The target was the putative chloroplastic GTP diphosphokinase RSH1 from Pentapetalae, possibly just one domain of it.

Target sequence: MSSREFVDTITRDLLGSRVFVFTPGGEIKHLPKGATVIDYAYMIHTEIGNKMVAAKVNGNLVSPLHVLANAEVVEIITYNIVY

Starting minibinder, 91 residues: SVEEILRALENFLLAAVDFVNDPELDRELDRRRREFLRLAREMGIPEAAEFERVAEELDRLVREGGIRDPAVFKRLLDRIERIERAVRARQ

This is the structural model for those sequences.
């Protein structure tokens, strides 16, 4: 799917415009640089963002406003299950 | 141009990540690899050999599964960022 203009303005400009993070299960996700833990949670799913109660990066609790860095392992903790 | 090759590298990297998650995307990965290497070879800039070594390393990580190791992947990304900064600083 390549309807790209409105989504891609930020991501097209530079190689360094993306940050890559890992799920605890080993999947790789990418977001625009400057994205935070809460941005990541909503990217996964709106419900996950709405239900987030904590987040861990590389095993350490972080603020929802933590800015993601490359290769961080990001765990989102919600009311029902951990993502 | 510099922007063109850097975009092609990013497209290749994203295709590699997508392929790891979905091996049916092998043709798209091959296409983006070829486009990146074509640009790297045609530009005649000092960084061309380094770009080719990045492509070889990315291919290896995909084949061997090392791309899923966060420390290994981070080292690749850091290397790419250093090359990008060097190339842009000459512009």
């Amino acid at each position: 799917m390549s309807s790209r203009e409105f989504v891609d303005t930020i991501t097209r400009d530079l190689l360094g415009s993306r940050v890559f993070v890992f799920t605890p299960g080993g999947e790789i996700k990418h977001l625009p640089k400057g994205a935070t833990v809460i941005d990541y949670a909503y990217m996964i799913h709106t419900e996950i963002g709405n239900k987030m109660v904590a987040a861990k990066v590389n095993g350490n609790l972080v603020s929802p406003l933590h800015v993601l860095a490359n290769a961080e392992v990001v765990e989102i903790i919600t009311y029902n299950i951990v993502y | 141009s510099v922007e063109e090759i850097l975009r092609a590298l990013e497209n290749f990297l994203l295709a590699a990540v997508d392929f790891v998650n979905d091996p049916e995307l092998d043709r798209e990965l091959d296409r983006r690899r070829r486009e990146f290497l074509r640009l790297a070879r045609e530009m005649g800039i000092p960084e061309a050999a380094e770009f080719e070594r990045v492509a070889e390393e990315l291919d290896r990580l995909v084949r061997e599964g090392g791309i899923r190791d966060p420390a290994v992947f981070k080292r690749l990304l850091d290397r790419i960022e250093r090359i990008e900064r060097a190339v842009r600083a000459r512009q």

The site centred on target strands carrying Phe20, Phe22, Ile28 and His30, flanked by a helical stretch around Leu15 and loops bearing Lys33, Asn70 and Ala71. The binder approached it with helices 1 and 4. All structures and outcomes here were computed, and none was tested experimentally.

## Trial 1

Leu6Asp + Glu84Gly changed binder residues that grazed target Leu15 and, for Glu84, Gly16. The variant was predicted to roughly match the starting design, which remained the working design. Asp6 brushed target Arg12, Asp13 and Leu15, Gly84 still grazed Leu15, and binder Glu81 lost its hydrogen bond to target Asn70. Probably neither original side chain contributed much.

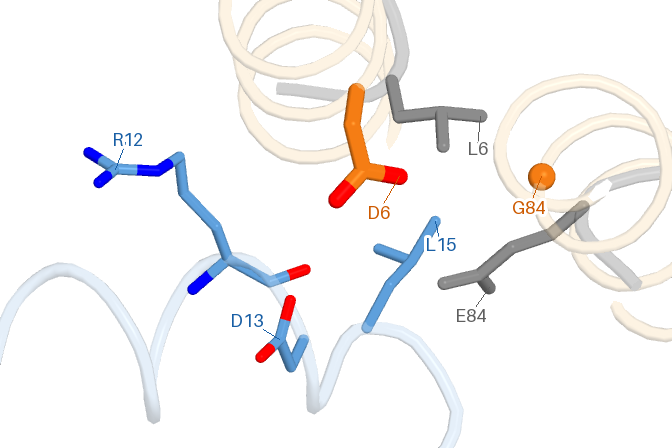
Leu6Asp + Glu84Gly near target Arg12, Asp13 and Leu15, the old binder overlaid on the new pose, with old side chains gray, new ones orange and target residues blue. Here and below, any dashes link polar atoms that lie close in one sampled model; some don't hold up in repeat predictions, and the text doesn't count them.

## Trial 2

In Asn21His + Leu77Gln, Asn21 had skimmed target Glu27 and Ile28, while Leu77 lay against Phe20 and Asn70. The variant was predicted to associate far less readily and was dropped. No reliable pose emerged. A polar amide may suit the Phe20 ring poorly, though His21 could also have been responsible.

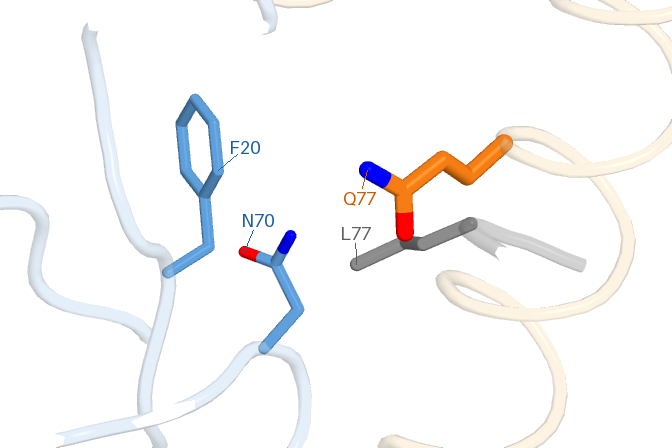
Leu77Gln with target Phe20 and Asn70.

## Trial 3

Phe73Tyr + Ile80Glu replaced a ring resting on target Phe20 and Phe22 and an isoleucine with no lasting target contact. The predicted hold became far looser, and the pair was discarded. The binder could not be placed with confidence. Both edits added polarity, and either might have disturbed hydrophobic packing.

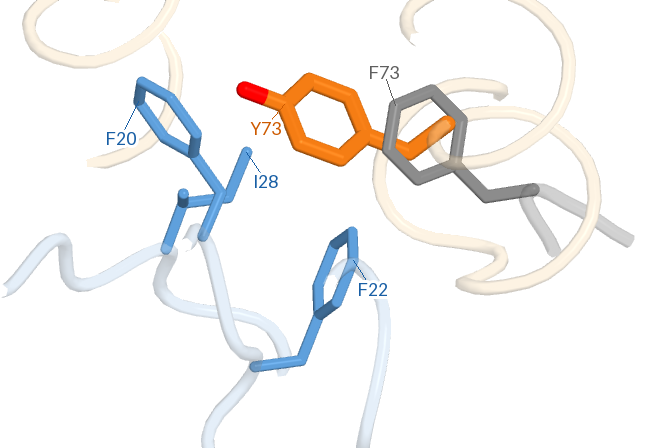
Phe73Tyr with target Phe20, Phe22 and Ile28.

## Trial 4

Glu3Phe altered a helix 1 residue that made no consistent target contact. It produced tighter predicted binding and entered the working design. Phe3 also stayed off the target, while binder Glu10 gained a hydrogen bond to target Ser17. Any benefit was presumably indirect.

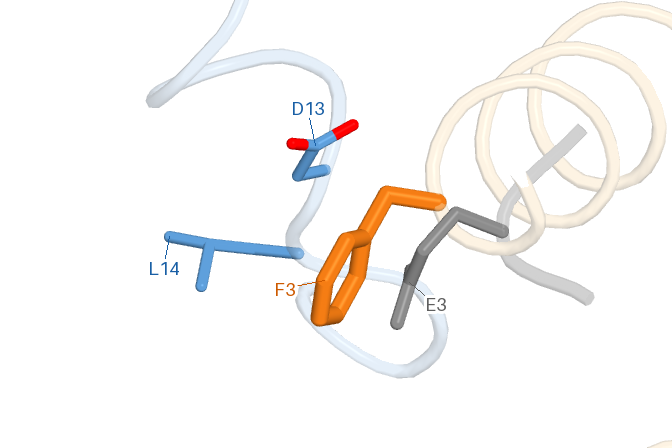
Glu3Phe with target Asp13 and Leu14.

## Trial 5

Leu14His changed a binder leucine nestled against target Phe20 and His30. The computed verdict was impairment, so leucine stayed. His14 lay against target Arg18 and Phe20, leaving His30. Binder Pro70 picked up target Val73, but Glu10's bond to Ser17 disappeared. A flat, polar ring probably filled this spot less well.

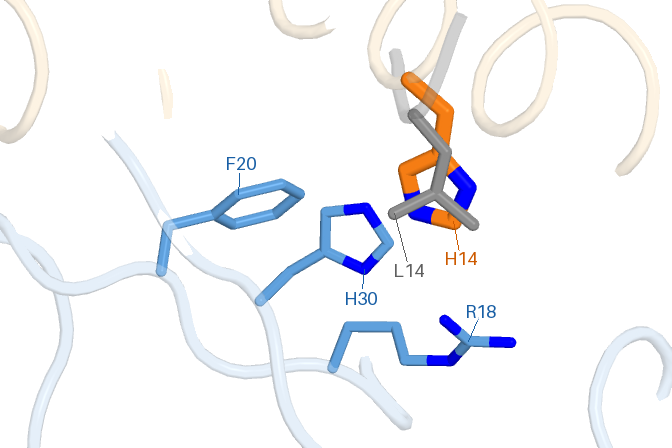
Leu14His with target Arg18, Phe20 and His30.

## Trial 6

For Leu9Phe + Leu13Ile + Pro70Leu, the original residues respectively grazed target Leu15, leaned on Phe20, and sat against Phe22 and Ala71. The modelled interaction was severely undermined, and the set was rejected. Phe9 and Ile13 made no lasting contact, and Leu70 kept only Phe22. Despite new packing elsewhere, binder Arg68 lost its hydrogen bond to the target Gly26 backbone. Shape seemed to matter, since all three positions stayed hydrophobic.

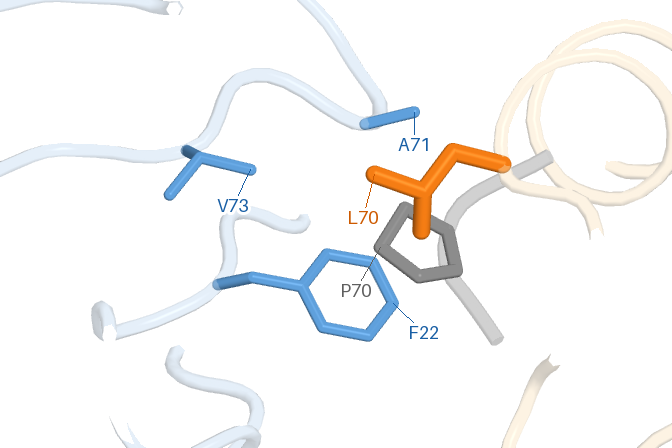
Pro70Leu with target Phe22, Ala71 and Val73.

## Trial 7

Arg7Ala + Arg68Lys + Leu77Ile changed residues that respectively formed a salt bridge with target Asp13, bonded to the Gly26 backbone, and contacted Phe20 and Asn70. Predicted performance was about level, so the working design stood. Ala7 only brushed target Leu15 and Lys68 only Phe22, while Ile77 kept both partners. The arginine bonds looked dispensable here, although new packing against target Glu27 and Val73 may have compensated.

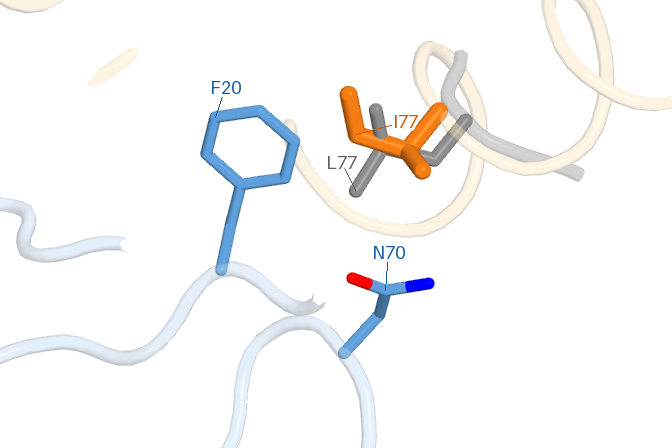
Leu77Ile with target Phe20 and Asn70.

## Trial 8

Arg68Lys + Glu81Arg altered the residue bonded to target Gly26 and a glutamate that paired with Lys33 and hydrogen-bonded to Asn70. Association was predicted to be far less favorable, and neither edit was kept. There was no dependable pose. Since Lys68 had been tolerated in trial 7, the likelier cause was Arg81, which would bring positive charge toward target Lys33.

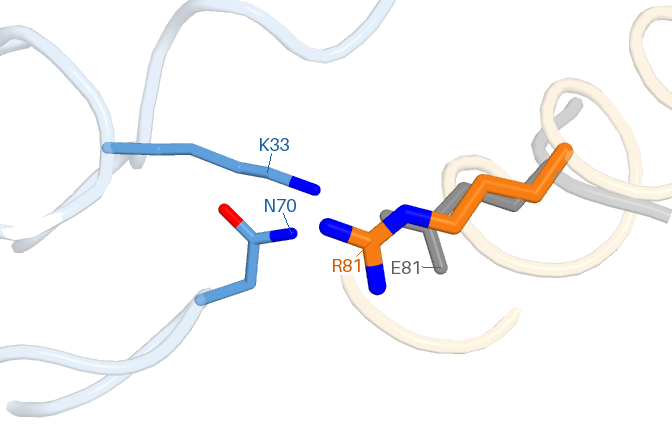
Glu81Arg with target Lys33 and Asn70, the variant overlaid on the earlier design's pose.

## Trial 9

Before Glu10Gln + Asn21Asp, Glu10 touched target Leu15 and hydrogen-bonded to Ser17, while Asn21 bonded to the Ile28 backbone. The computed hold loosened greatly, and the pair was abandoned. The pose shifted: Gln10 kept only Leu15, Asp21 lost contact, and binder Glu81 lost both partners, though binder Asp18 bonded to target His30. Aspartate lacks asparagine's hydrogen-bond donor and may have been repelled by target Glu27, but its effect was not isolated.

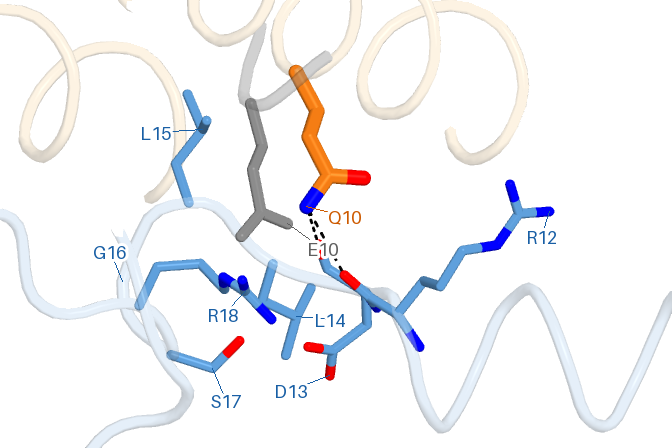
Glu10Gln with target Arg12 through Arg18.

## Trial 10

Glu4Ala + Lys74Leu + Ile80Leu involved a residue off the interface, one lying against target Ala71, and one skimming Leu15. The set produced roughly equivalent predicted binding and was not carried forward. Each replacement behaved like its predecessor, suggesting that Ala71 needed no charged partner. Elsewhere, gains such as a salt bridge from binder Glu10 to target Arg18 came with lost packing by binder Leu14 and Leu77.

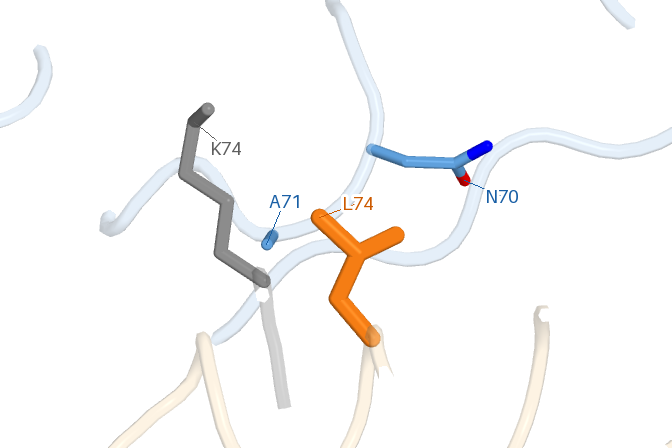
Lys74Leu with target Asn70 and Ala71.

## Trial 11

In Asp69Glu + Ile80Leu + Glu84Asn, Asp69 had grazed target Phe22, Ile80 had grazed Leu15, and Glu84 had rested on Leu15. The predicted verdict was improvement, and all three joined the working design. Glu69 still only grazed Phe22, but Leu80 settled against Leu15, and Asn84 kept Leu15 while hydrogen-bonding to target Asp13. Binder Val20, Asn21 and Pro70 also gained packing. A neutral amide plausibly suited Asp13 better than another acid, though no edit earned sole credit.

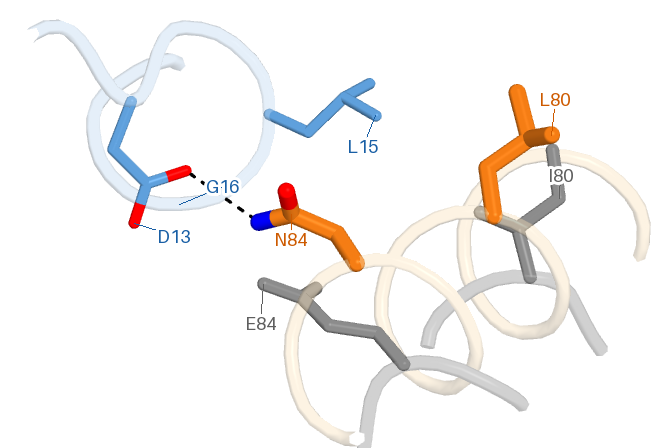
Glu84Asn + Ile80Leu with target Asp13, Leu15 and Gly16.

## Trial 12

Leu14His + Asn84Glu changed the binder leucine on target Phe20 and His30 and the asparagine touching Asp13 and Leu15. The modelled interaction was undermined, so both were dropped. His14 kept only Phe20. Glu84 bonded to the backbone of target Leu14 and Leu15 but sat close to the like-charged Asp13, and binder Glu81 lost its salt bridge. Repulsion may have contributed, although His14 had already fared worse alone.

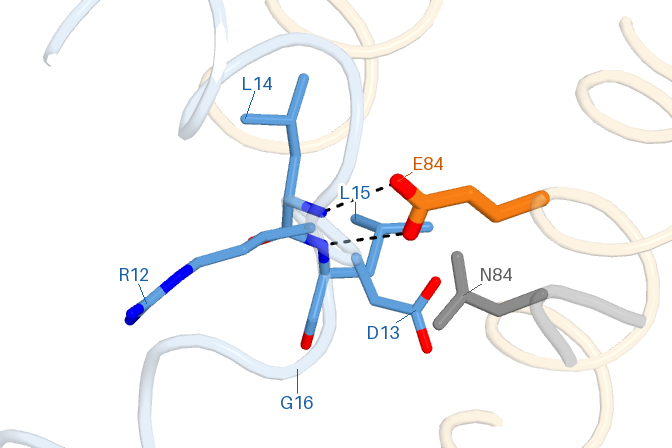
Asn84Glu with target Arg12 through Gly16.

## Trial 13

Val2Ile + Asp22Ser + Asn84Glu changed two residues without lasting contacts, plus the asparagine bonded to target Asp13 and touching Leu15. The variant was predicted to underperform and was set aside. Ile2 and Ser22 stayed off the target, Glu84 kept only Leu15, and binder Glu81 lost both partners. This second setback involving Glu84 supported asparagine there, without isolating it.

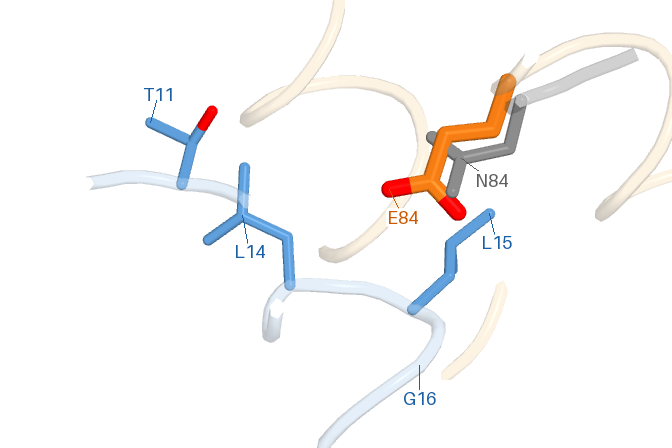
Asn84Glu with target Thr11, Leu14, Leu15 and Gly16, the old binder overlaid on the new pose.

## Trial 14

Phe36Leu + Ala86Glu altered helices 2 and 4 at positions with no regular target contact. The variant was predicted to associate more readily and became the working design. Neither new residue engaged the target, so the contacts did not explain the gain.

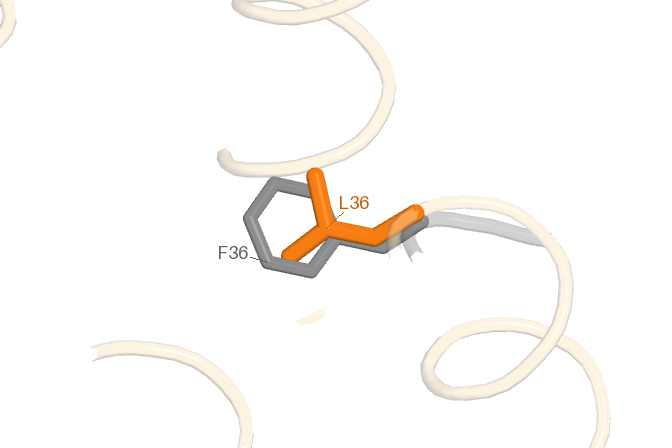
Phe36Leu, with no target residue near enough to be drawn.

## Trial 15

Phe73Tyr, this time alone, added a hydroxyl to the binder ring lying among target Phe20, Phe22 and Ile28. The predicted hold was far looser, and phenylalanine stayed. No trustworthy pose was found. This hydrophobic patch probably offered the hydroxyl neither room nor a partner, which could also explain trial 3.

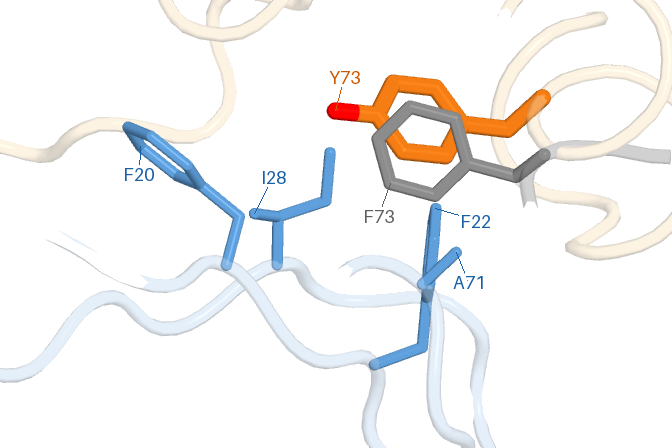
Phe73Tyr with target Phe20, Phe22, Ile28 and Ala71.

## Trial 16

Asn21Thr + Glu81Asp + Arg88Gln changed three polar contacts: Asn21 with target Glu27 and the Ile28 backbone, Glu81 with Lys33 and Asn70, and Arg88 with Asp13 and the Arg12 backbone. The set produced far looser predicted binding and was rejected. The binder's placement became uncertain. Shorter side chains may have failed to reach their partners, and Gln88 could not form a salt bridge.

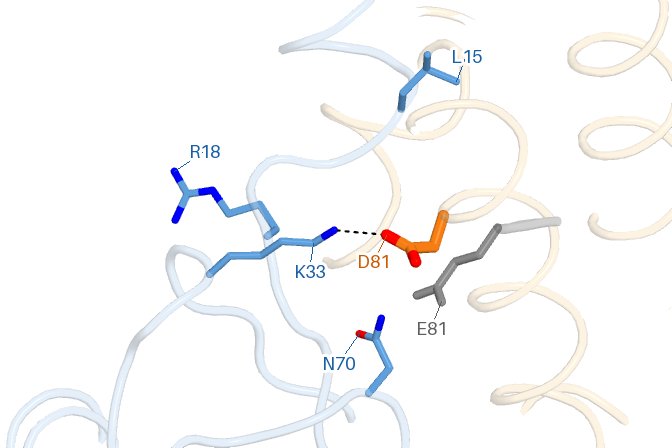
Glu81Asp with target Leu15, Arg18, Lys33 and Asn70.

## Trial 17

Before Glu10Met + Arg68Ile + Phe73Arg, Glu10 lay on target Leu14 and Leu15 near the like-charged Asp13, bonding to the Leu14 backbone. Arg68 bonded to Gly26, and Phe73 sat among Phe20, Phe22 and Ile28. The computed verdict was severe impairment, and nothing was kept. No convincing pose emerged. Burying a charge where even tyrosine had fared badly was the likeliest cause, though the other edits also removed hydrogen-bonding groups.

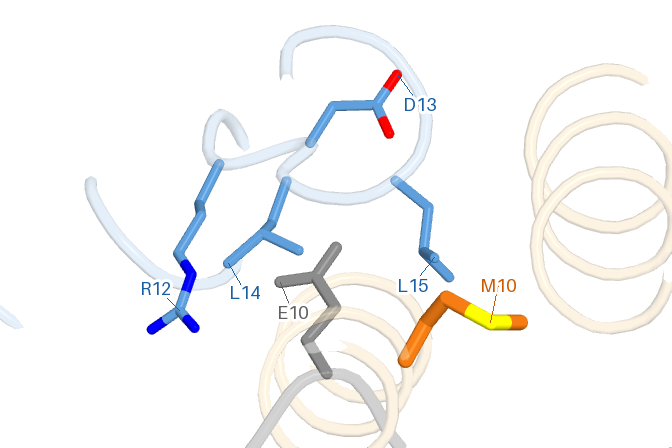
Glu10Met with target Arg12 through Leu15, the variant overlaid on the earlier design's pose.

## What the target wants

The best design came from trial 14 and carried Glu3Phe + Phe36Leu + Asp69Glu + Ile80Leu + Glu84Asn + Ala86Glu. It was predicted to fare far better than the start, with a confidently modelled interface.

Final sequence: SVFEILRALENFLLAAVDFVNDPELDRELDRRRRELLRLAREMGIPEAAEFERVAEELDRLVREGGIREPAVFKRLLDRLERINREVRARQ

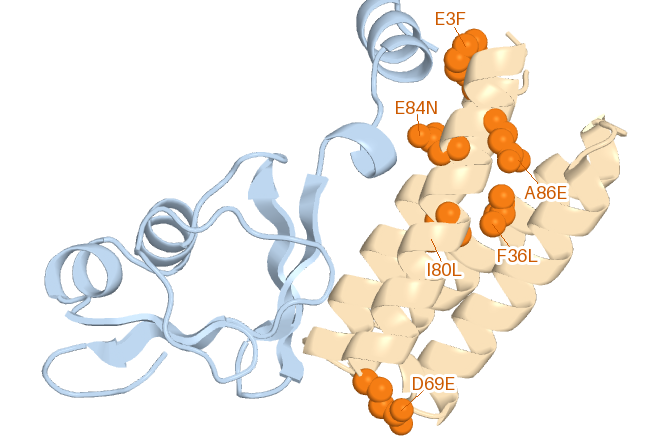
The final complex, with the target pale blue, the binder pale orange and side chains that differ from the start as orange spheres.

The predictions favored hydrophobic cover for target Phe20, Phe22 and Ile28, supplied by binder Leu13, Val17, Val20, Pro70, Phe73 and Leu77, with Leu14 against target His30. The clearest preferences were phenylalanine over tyrosine at 73 and leucine over histidine at 14, each tested alone.

Around that core, evidence from combined edits favored binder Asn21 bonding to the target Ile28 backbone, Glu81 reaching Lys33 and Asn70, and Leu80 on Leu15. Beside target Asp13, the best design placed neutral Asn84 and positive Arg88. Binder positions 7, 68 and 74 seemed more forgiving, and some gains came from outside the interface.

The predictions argued against polar or charged groups on the aromatic patch, a positive residue facing target Lys33 and, more tentatively, glutamate at binder position 84 once its neighbors were in place.